# Changing a nanobody against a DUF7660 protein

The target is a DUF7660 domain-containing protein from Paenibacillus mucilaginosus.

Target sequence: MNFPGNGQQVQSKEDFVRFLSELRINLSVHPAEWENRSLESYLEAMEAWLADSSADSSEPSWGTLAELLLAARIYE

Starting nanobody, numbered sequentially along the chain: EVQLVESGGGVVQPGGSLRLSCVASRINFSLAIMAWYRQTPGNQRDWLATINPKGRAKYADSVKGRFTVSRDNAKNTVYLQMNSLRPEDTALYYCRDLIYGYWGQGTLVTVSS

In silico complex, binder last:
């Protein structure tokens, strides 16, 4: 299952709730696709992803939050 | 929106080499995690290699030592250099963006004499 591209298709609270549901299902059904399966490694990946990002310092959006959660599955 | 376009496939003799390219558009390529897969008819797509934004690569055991993944962020391009090709390397080769899961359309590699 493909997630919404670039997180830009996640634009509302309702979109983000649906996204979280899909993310939970993805972990349950396809755990081998996740490099970061523990809470600690997932949080570490979120920190590293944000620190490595050269994107604008603009306010977070529902889309940028979705991108963070997707990247944290696999970022090292 | 997002497009991944593979190229460089073709017919090559055993022991030969090919270099595949995948040009990505409409993604933040400098932060992308890119991968190569291949598929033979009737089978699942097999993971071959992954390259992270900083150029660190991982390989499946079946291709380690023969295939090299690299990236050129200025050209939004990821490469797969395939050396010492064998008939069992015949497949449709795909690139993939691992963050969002998008697939390219594939490029065919045929290794036969």
């Amino acid at each position: 299952m493909n997630f919404p591209g670039n997180g830009q298709q996640v634009q509302s609270k309702e979109d983000f709730v649906r996204f979280l549901s899909e993310l939970r299902i993805n972990l349950s059904v396809h755990p081998a696709e996740w490099e970061n399966r523990s809470l600690e490694s997932y949080l570490e990946a979120m920190e590293a992803w944000l620190a490595d990002s050269s994107a604008d310092s603009s306010e977070p959006s529902w889309g940028t939050l979705a991108e963070l959660l997707l990247a944290a599955r696999i970022y090292e | 929106e997002v497009q991944l376009v593979e190229s460089g496939g073709g017919v090559v003799q055993p022991g030969g080499s090919l270099r595949l390219s995948c040009v990505a558009s409409r993604i933040n390529f400098s932060l992308a995690i890119m991968a190569w897969y291949r598929q033979t008819p009737g089978n699942q797509r097999d993971w071959l290699a992954t390259i992270n934004p900083k150029g660190r690569a991982k390989y499946a055991d079946s291709v380690k030592g023969r295939f090299t993944v690299s990236r050129d962020n200025a050209k939004n391009t990821v490469y797969l250099q395939m050396n010492s090709l064998r008939p069992e390397d015949t497949a449709l080769y795909y690139c993939r963006d691992l963050i969002y899961g998008y697939w390219g359309q594939g490029t065919l590699v045929t290794v036969s004499s």

All structures and binding outcomes here are computed predictions, and none comes from an assay.

## Arginine at 54

Putting arginine in place of the binder's Lys54 leaves predicted affinity about level. This CDR2 lysine forms a salt bridge with the target's Asp52, and arginine keeps it while adding some packing. Either positive side chain seems to serve. The starting design remains the template, the best design so far.

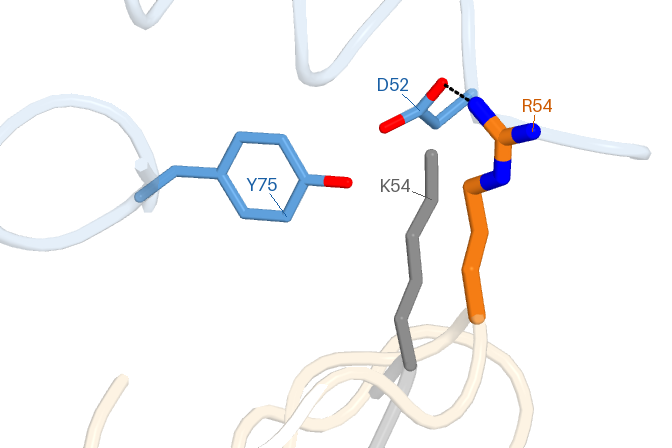
Arginine in place of Lys54 near the target's Asp52 and Tyr75, with the old side chain gray, the new one orange and target residues blue. Throughout, dashed lines are the polar contacts of just the one model drawn; the description keeps to bonds found in a majority of the models.

## Tyrosine at 99

For the mutant with tyrosine in place of Ile99, predicted affinity falls. This CDR3 isoleucine rests against the target's helical Trp49 and Ala71, and hydrogen-bonds through the backbone to its Arg73. The mutant has no reliable pose, perhaps because a long, flat ring cannot fit there. Isoleucine stays.

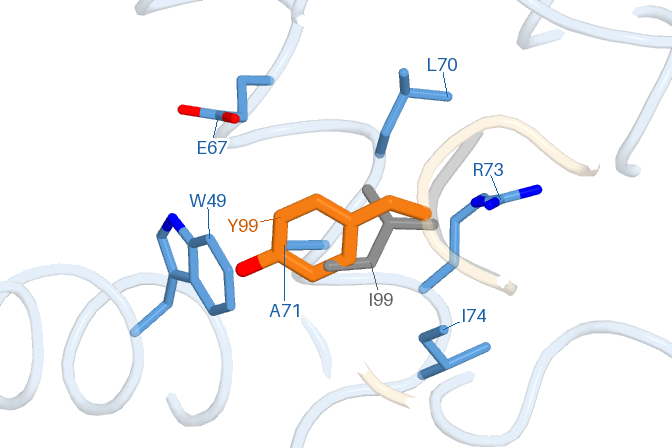
Tyrosine in place of Ile99, laid onto the earlier pose, near the target's Trp49, Leu70, Ala71 and Arg73.

## Leucine at 53

With leucine in place of Pro53, the modelled association improves greatly. The CDR2 proline touches only the target's Tyr75, whereas leucine reaches the target's Ser53 as well. Its longer, greasy side chain probably fills space that proline leaves open. This mutant becomes the template.

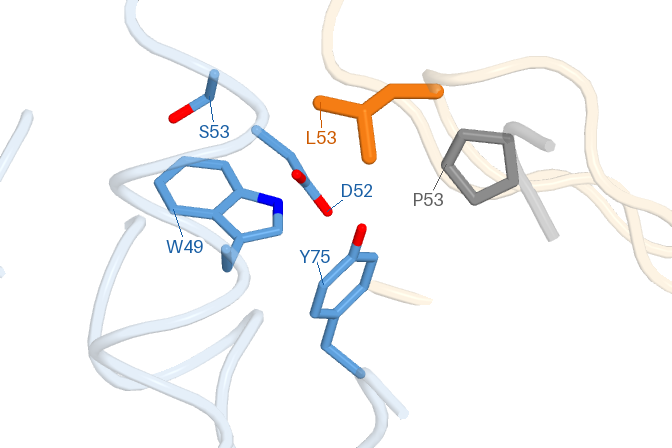
Leucine in place of Pro53, near the target's Trp49, Asp52, Ser53 and Tyr75.

## Lysine at 26, tyrosine at 96, asparagine at 99, aspartate at 102

By the model's reckoning, lysine in place of Arg26, tyrosine in place of Arg96, asparagine in place of Ile99 and aspartate in place of Tyr102 make a much weaker binder. No dependable pose emerges. The two arginines have little contact to lose, but Ile99 sits against the target's Leu70 and Ala71, and Tyr102 against its Asn2. A polar amide on that nonpolar patch is a plausible culprit, though no change is isolated. None is kept.

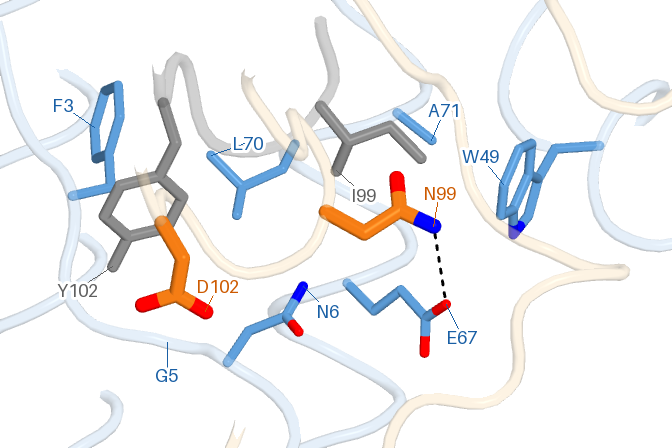
Asparagine in place of Ile99 and aspartate in place of Tyr102, near the target's Phe3, Trp49, Leu70 and Ala71.

## Histidine at 54, asparagine at 58, tryptophan at 98, glutamine at 102

The next mutant has histidine in place of Lys54, asparagine in place of Lys58, tryptophan in place of Leu98 and glutamine in place of Tyr102, and the computed outcome is strongly negative for binding. The model cannot place it with confidence. It gives up the lysines that pair with the target's Asp52 and Glu76, and puts a bulky ring where Leu98 makes a backbone hydrogen bond to the target's Arg73. Any of these could matter, and the template stands.

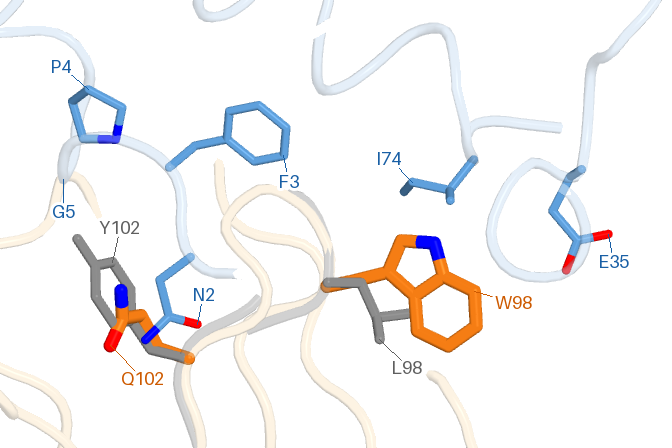
Tryptophan in place of Leu98 and glutamine in place of Tyr102, laid onto the earlier pose, near the target's Asn2, Phe3 and Ile74.

## Histidine at 28, methionine at 33, phenylalanine at 99, threonine at 102

Histidine in place of Asn28, methionine in place of Ile33, phenylalanine in place of Ile99 and threonine in place of Tyr102 together seem to hurt predicted binding badly. The pose is again uncertain. Asn28 has no steady partner, but Ile33 in CDR1 lies against the target's Ile74 and Tyr75. The ring at 99 recalls the earlier tyrosine, although it cannot be singled out. All four are dropped.

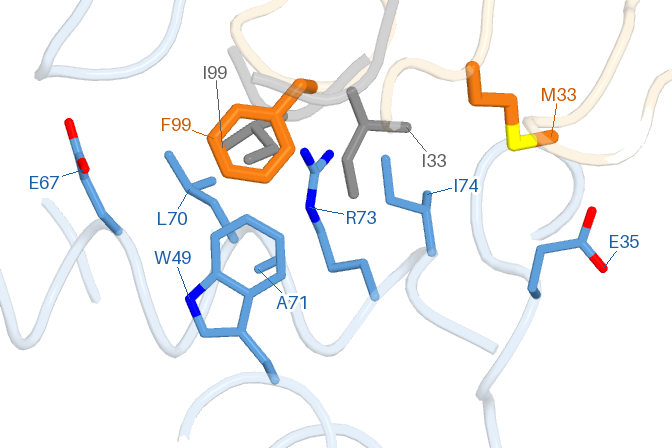
Phenylalanine in place of Ile99 and methionine in place of Ile33, near the target's Trp49, Leu70, Ala71 and Ile74.

## Asparagine at 26

Asparagine in place of Arg26 brings no real shift in predicted affinity. Both side chains only graze the target's Asn6, so this CDR1 charge appears to contribute little. The template keeps arginine.

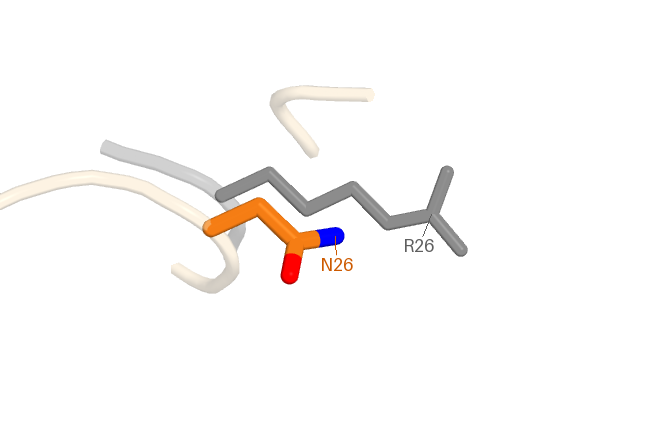
Asparagine in place of Arg26, with no target residue close enough to draw.

## Phenylalanine at 52

For the mutant with phenylalanine in place of Asn52, predicted affinity rises. The CDR2 asparagine touches the target's Tyr75, and the broader ring covers both that residue and the terminal Glu76. The binder also gains hydrogen bonds involving backbone atoms, from Leu31 to the target's Trp49 and from Arg56 to its Glu76, while Tyr100 slips off the target's Gly5 and Asn6. Better packing around the target's tail likely outweighs that loss. This is the new template.

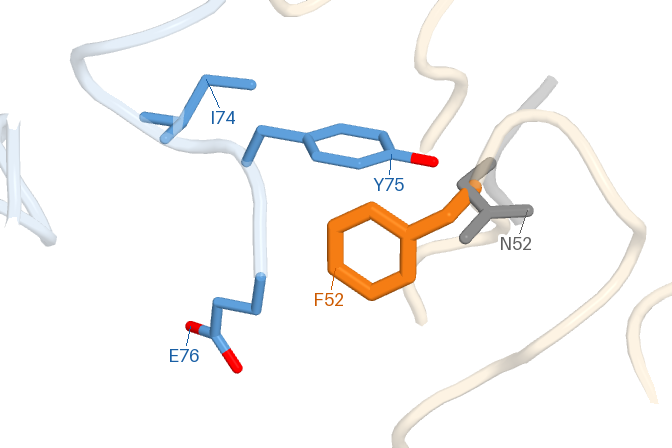
Phenylalanine in place of Asn52, near the target's Ile74, Tyr75 and Glu76.

## Serine at 101

With serine in place of Gly101, the modelled association holds. This CDR3 glycine brushes the target's Met1 and Asn2, and serine brushes only the latter. There seems to be room for a small side chain but no reward, so glycine stays.

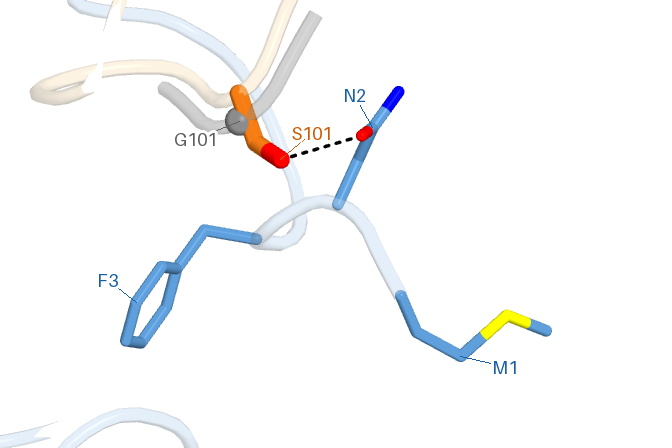
Serine in place of Gly101, near the target's Met1, Asn2 and Phe3.

## Methionine at 33

By the model's reckoning, methionine in place of Ile33 gives a far weaker binder. It keeps isoleucine's contacts with the target's Ala71, Ile74 and Tyr75, and even reaches the target's Trp49. But that tryptophan loses its hydrogen bond with the binder's Leu31 and its packing with Ile99. The longer chain may crowd out its neighbors, so an extra contact need not be a gain. Isoleucine is retained.

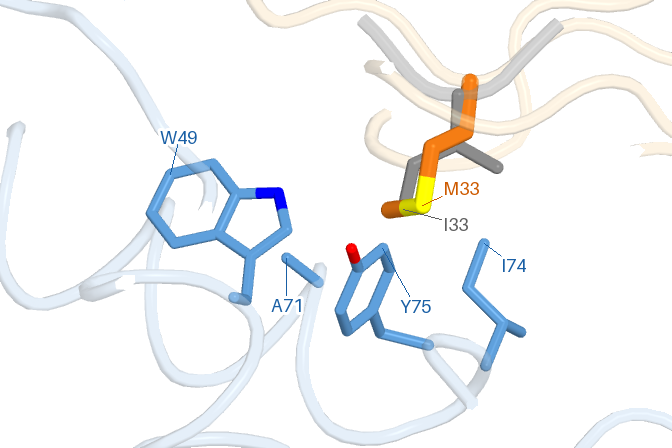
Methionine in place of Ile33, near the target's Trp49, Ala71, Ile74 and Tyr75.

## Lysine at 26, phenylalanine at 53, lysine at 56, threonine at 100

With lysine in place of Arg26, phenylalanine in place of Leu53, lysine in place of Arg56 and threonine in place of Tyr100, the computed result is sharply negative for binding. Position 26 stays peripheral, and Phe53 touches the same target residues as leucine. Lys56, however, loses arginine's hydrogen bond to the target's Glu76. Thr100 bonds backbone to backbone with the target's Phe3, but lacks tyrosine's hydrogen bond to the target's Glu67 and its packing on Leu70 there.

The binder's Leu31 also loses its hydrogen bond. These losses plausibly outweigh a new salt bridge from the binder's Arg96 to the target's Glu33. The template is unchanged.

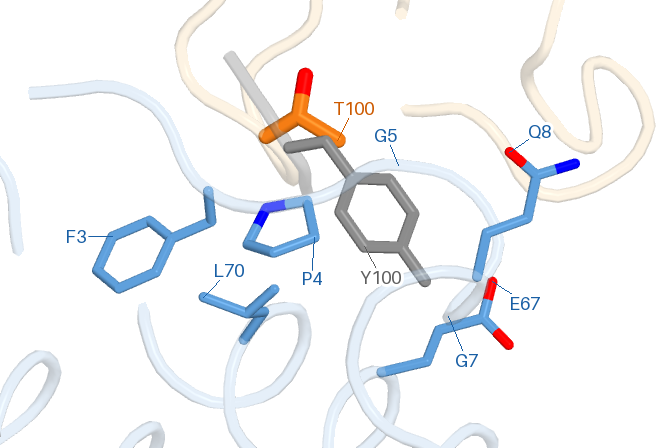
Threonine in place of Tyr100, near the target's Phe3, Gly5, Glu67 and Leu70.

## Tyrosine at 99, on the current template

Tyrosine in place of Ile99 seems to hurt predicted binding severely here. Isoleucine now nestles among the target's Trp49, Leu70 and Ala71, and the mutant again finds no trustworthy pose. The improved CDR2 does not appear to compensate for a ring in this spot, and the change is discarded.

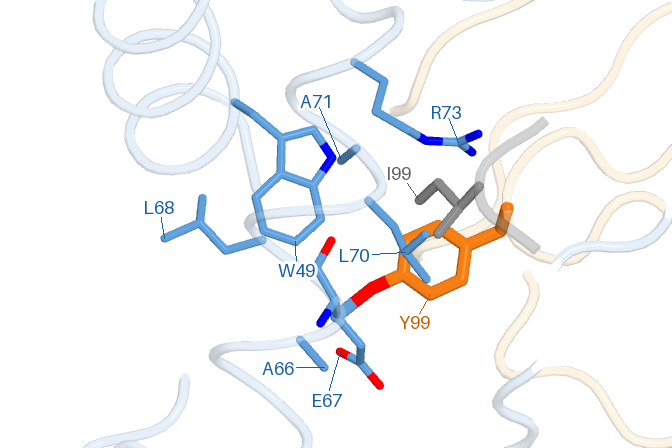
Tyrosine in place of Ile99, near the target's Trp49, Leu70, Ala71 and Arg73.

## Arginine at 30, asparagine at 31, arginine at 54, aspartate at 55

Arginine in place of Ser30, asparagine in place of Leu31, arginine in place of Lys54 and aspartate in place of Gly55 bring a gain in predicted affinity. In CDR1, Ser30 has no steady partner, whereas arginine reaches the target's Ser54 and forms a salt bridge with its Asp56. Asn31 keeps leucine's packing on the target's Trp49 and Ser53, and trades the hydrogen bond to that tryptophan for one to the target's Ser54 backbone.

Arg54 bridges to the target's Asp52, Asp55 makes no lasting contact, and the binder's Tyr100 regains the target's Gly5 and Asn6. The CDR1 pair looks well suited to this polar, acidic target loop, but the credit belongs to the set. All four enter the template.

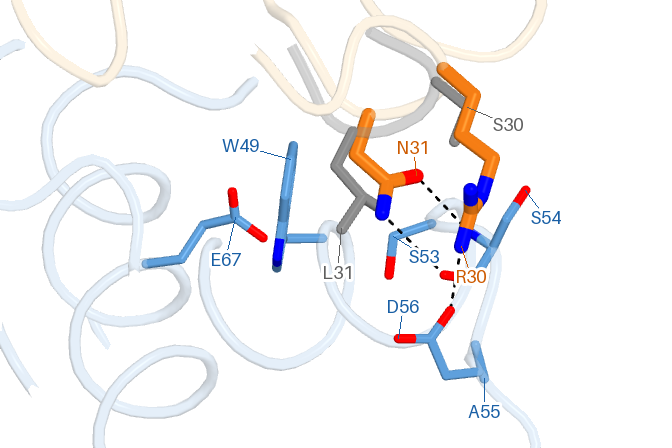
Asparagine in place of Leu31 and arginine in place of Ser30, near the target's Trp49, Ser53, Ser54 and Asp56.

## Glycine at 33

For the mutant with glycine in place of Ile33, predicted affinity falls steeply. Packing against the target's Trp49, Ile74 and Tyr75 shrinks to a faint touch on Ile74, and the pose shifts. The binder's framework and Thr50 pick up the target's Ala32 and Glu33, while Arg30 and Asn31 lose contacts with the target's serine-rich loop. Alongside the methionine result, this suggests the site needs filling with just the right shape. Isoleucine stays.

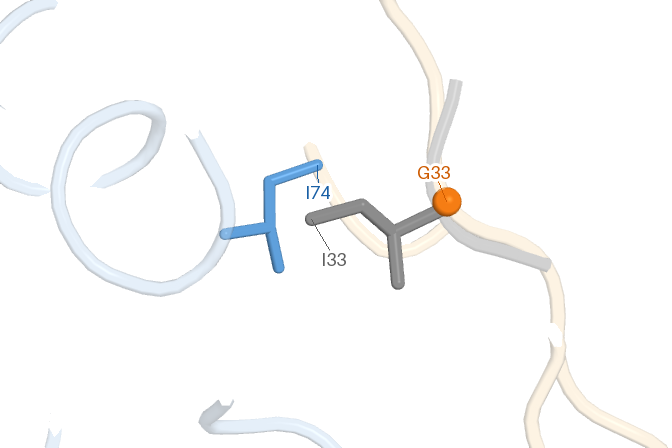
Glycine in place of Ile33, with the old binder laid onto the new pose, near the target's Ile74.

## Asparagine at 101

With asparagine in place of Gly101, the modelled association is about the same. Asparagine settles against the target's Met1, which glycine only skims. Meanwhile the binder's Tyr100 loses its backbone bond to the target's Phe3 and its contact with Asn6 there, and Tyr102 leaves the target's Asn2. These effects may cancel, or the target's N-terminal loop may count for little. Glycine remains.

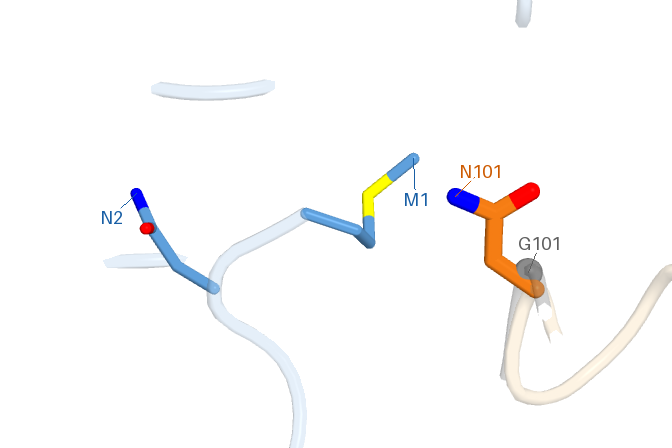
Asparagine in place of Gly101, near the target's Met1 and Asn2.

## Arginine at 52, asparagine at 53, lysine at 56, threonine at 57

By the model's reckoning, arginine in place of Phe52, asparagine in place of Leu53, lysine in place of Arg56 and threonine in place of Ala57 make a much weaker binder. Arg52 gains salt bridges to the target's Glu35 and Glu76, but no longer lies against its Tyr75. Asn53 keeps only that tyrosine, losing the target's Trp49, Asp52 and Ser53. Lys56 pairs with the target's Glu76 but forfeits arginine's bonds to its Asp52 and Tyr75. Position 57 stays out of contact. New charge pairs apparently cannot replace the lost packing and hydrogen bonds, and the template stands.

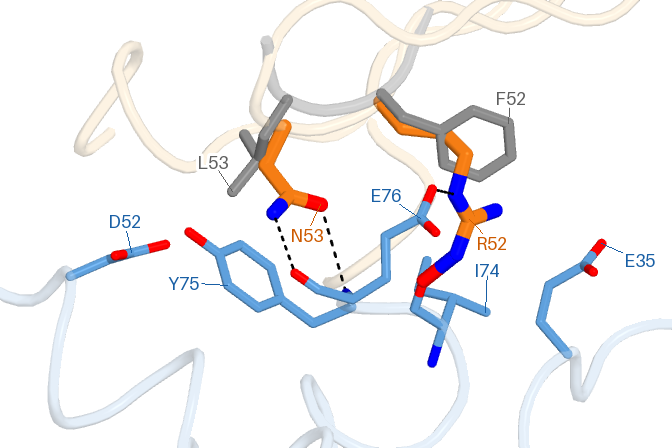
Arginine in place of Phe52 and asparagine in place of Leu53, with the old binder laid onto the new pose, near the target's Glu35, Asp52, Tyr75 and Glu76.

## Phenylalanine at 102

Computed against the template, phenylalanine in place of Tyr102 is neutral for binding. The ring still rests on the target's Asn2 and now also touches its Gly5. The hydroxyl seems dispensable, but removing it earns nothing, so tyrosine stays.

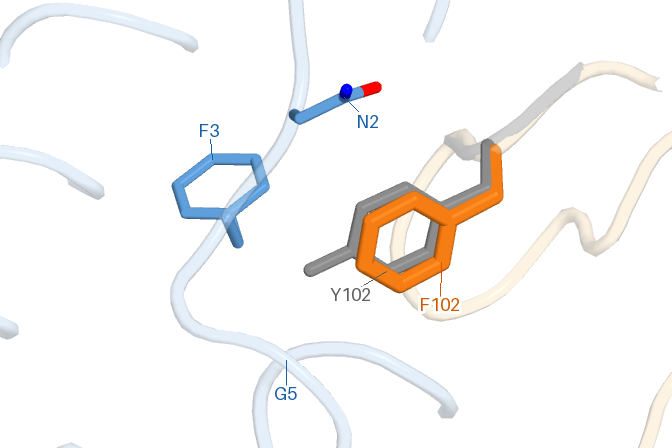
Phenylalanine in place of Tyr102, near the target's Asn2, Phe3 and Gly5.

## Aspartate at 54, leucine at 56, isoleucine at 98, histidine at 100

Aspartate in place of Arg54, leucine in place of Arg56, isoleucine in place of Leu98 and histidine in place of Tyr100 seem to do great harm to predicted binding. No convincing pose remains. Both arginines that pair with the target's Asp52 are gone, one replaced by a charge that should repel it. The other changes alter side chains that meet the target's Ile74, Glu67 and Leu70. The blame cannot be divided, and none is carried forward.

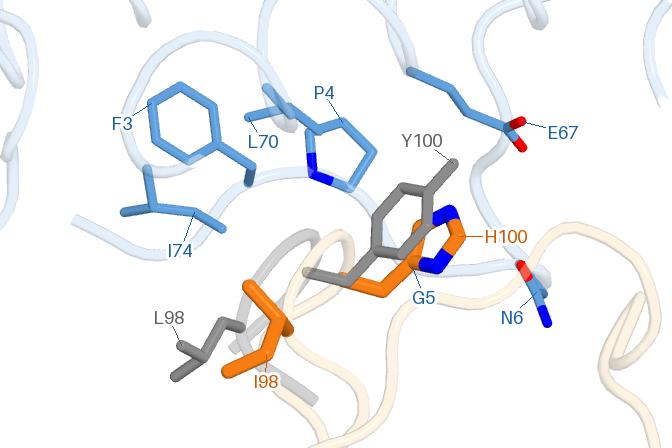
Histidine in place of Tyr100 and isoleucine in place of Leu98, near the target's Phe3, Glu67, Leu70 and Ile74.

## What this target wants

The best design overall carries Arg30, Asn31, Phe52, Leu53, Arg54 and Asp55. It is predicted to bind far better than the starting nanobody, with a confidently modelled interface.

Final sequence: EVQLVESGGGVVQPGGSLRLSCVASRINFRNAIMAWYRQTPGNQRDWLATIFLRDRAKYADSVKGRFTVSRDNAKNTVYLQMNSLRPEDTALYYCRDLIYGYWGQGTLVTVSS

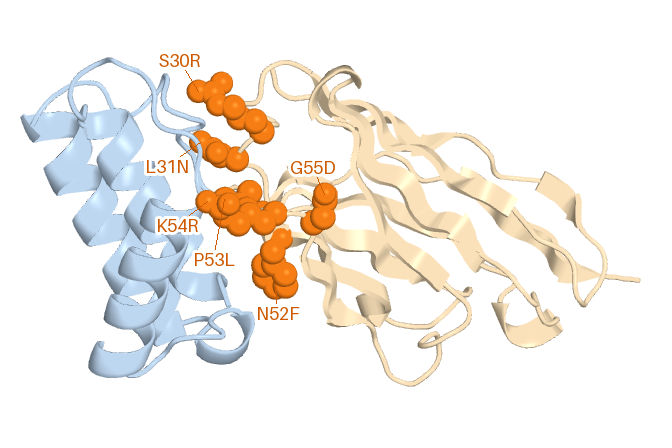
The final complex, with the target pale blue, the binder pale orange and side chains that differ from the start as orange spheres.

The predictions favor a closely fitted hydrophobic center over the target's Trp49, Leu70, Ala71, Ile74 and Tyr75. On the binder, that means isoleucine at 33 and 99, leucine at 53 and phenylalanine at 52. Leu98 and Tyr100 complete the patch, the tyrosine hydrogen-bonding to the target's Glu67, though neither is tested alone.

Around this center, the favored designs offer positive side chains to an acidic rim. The binder's Arg30 meets the target's Asp56, Arg54 and Arg56 meet its Asp52, and Lys58 meets its Glu76. The binder's Asn31 adds a hydrogen bond to the target's serine-rich loop. Positions 26, 101 and 102 tolerate the single changes tried, without benefit.

The predictions argue most directly against tyrosine at 99, and against either methionine or glycine at 33. Less certainly, because the evidence comes from combined changes, they discourage other rings or polar groups at 99, shrinking Tyr100, stripping positive charge from CDR2, and trading that loop's hydrophobic packing for polar contacts.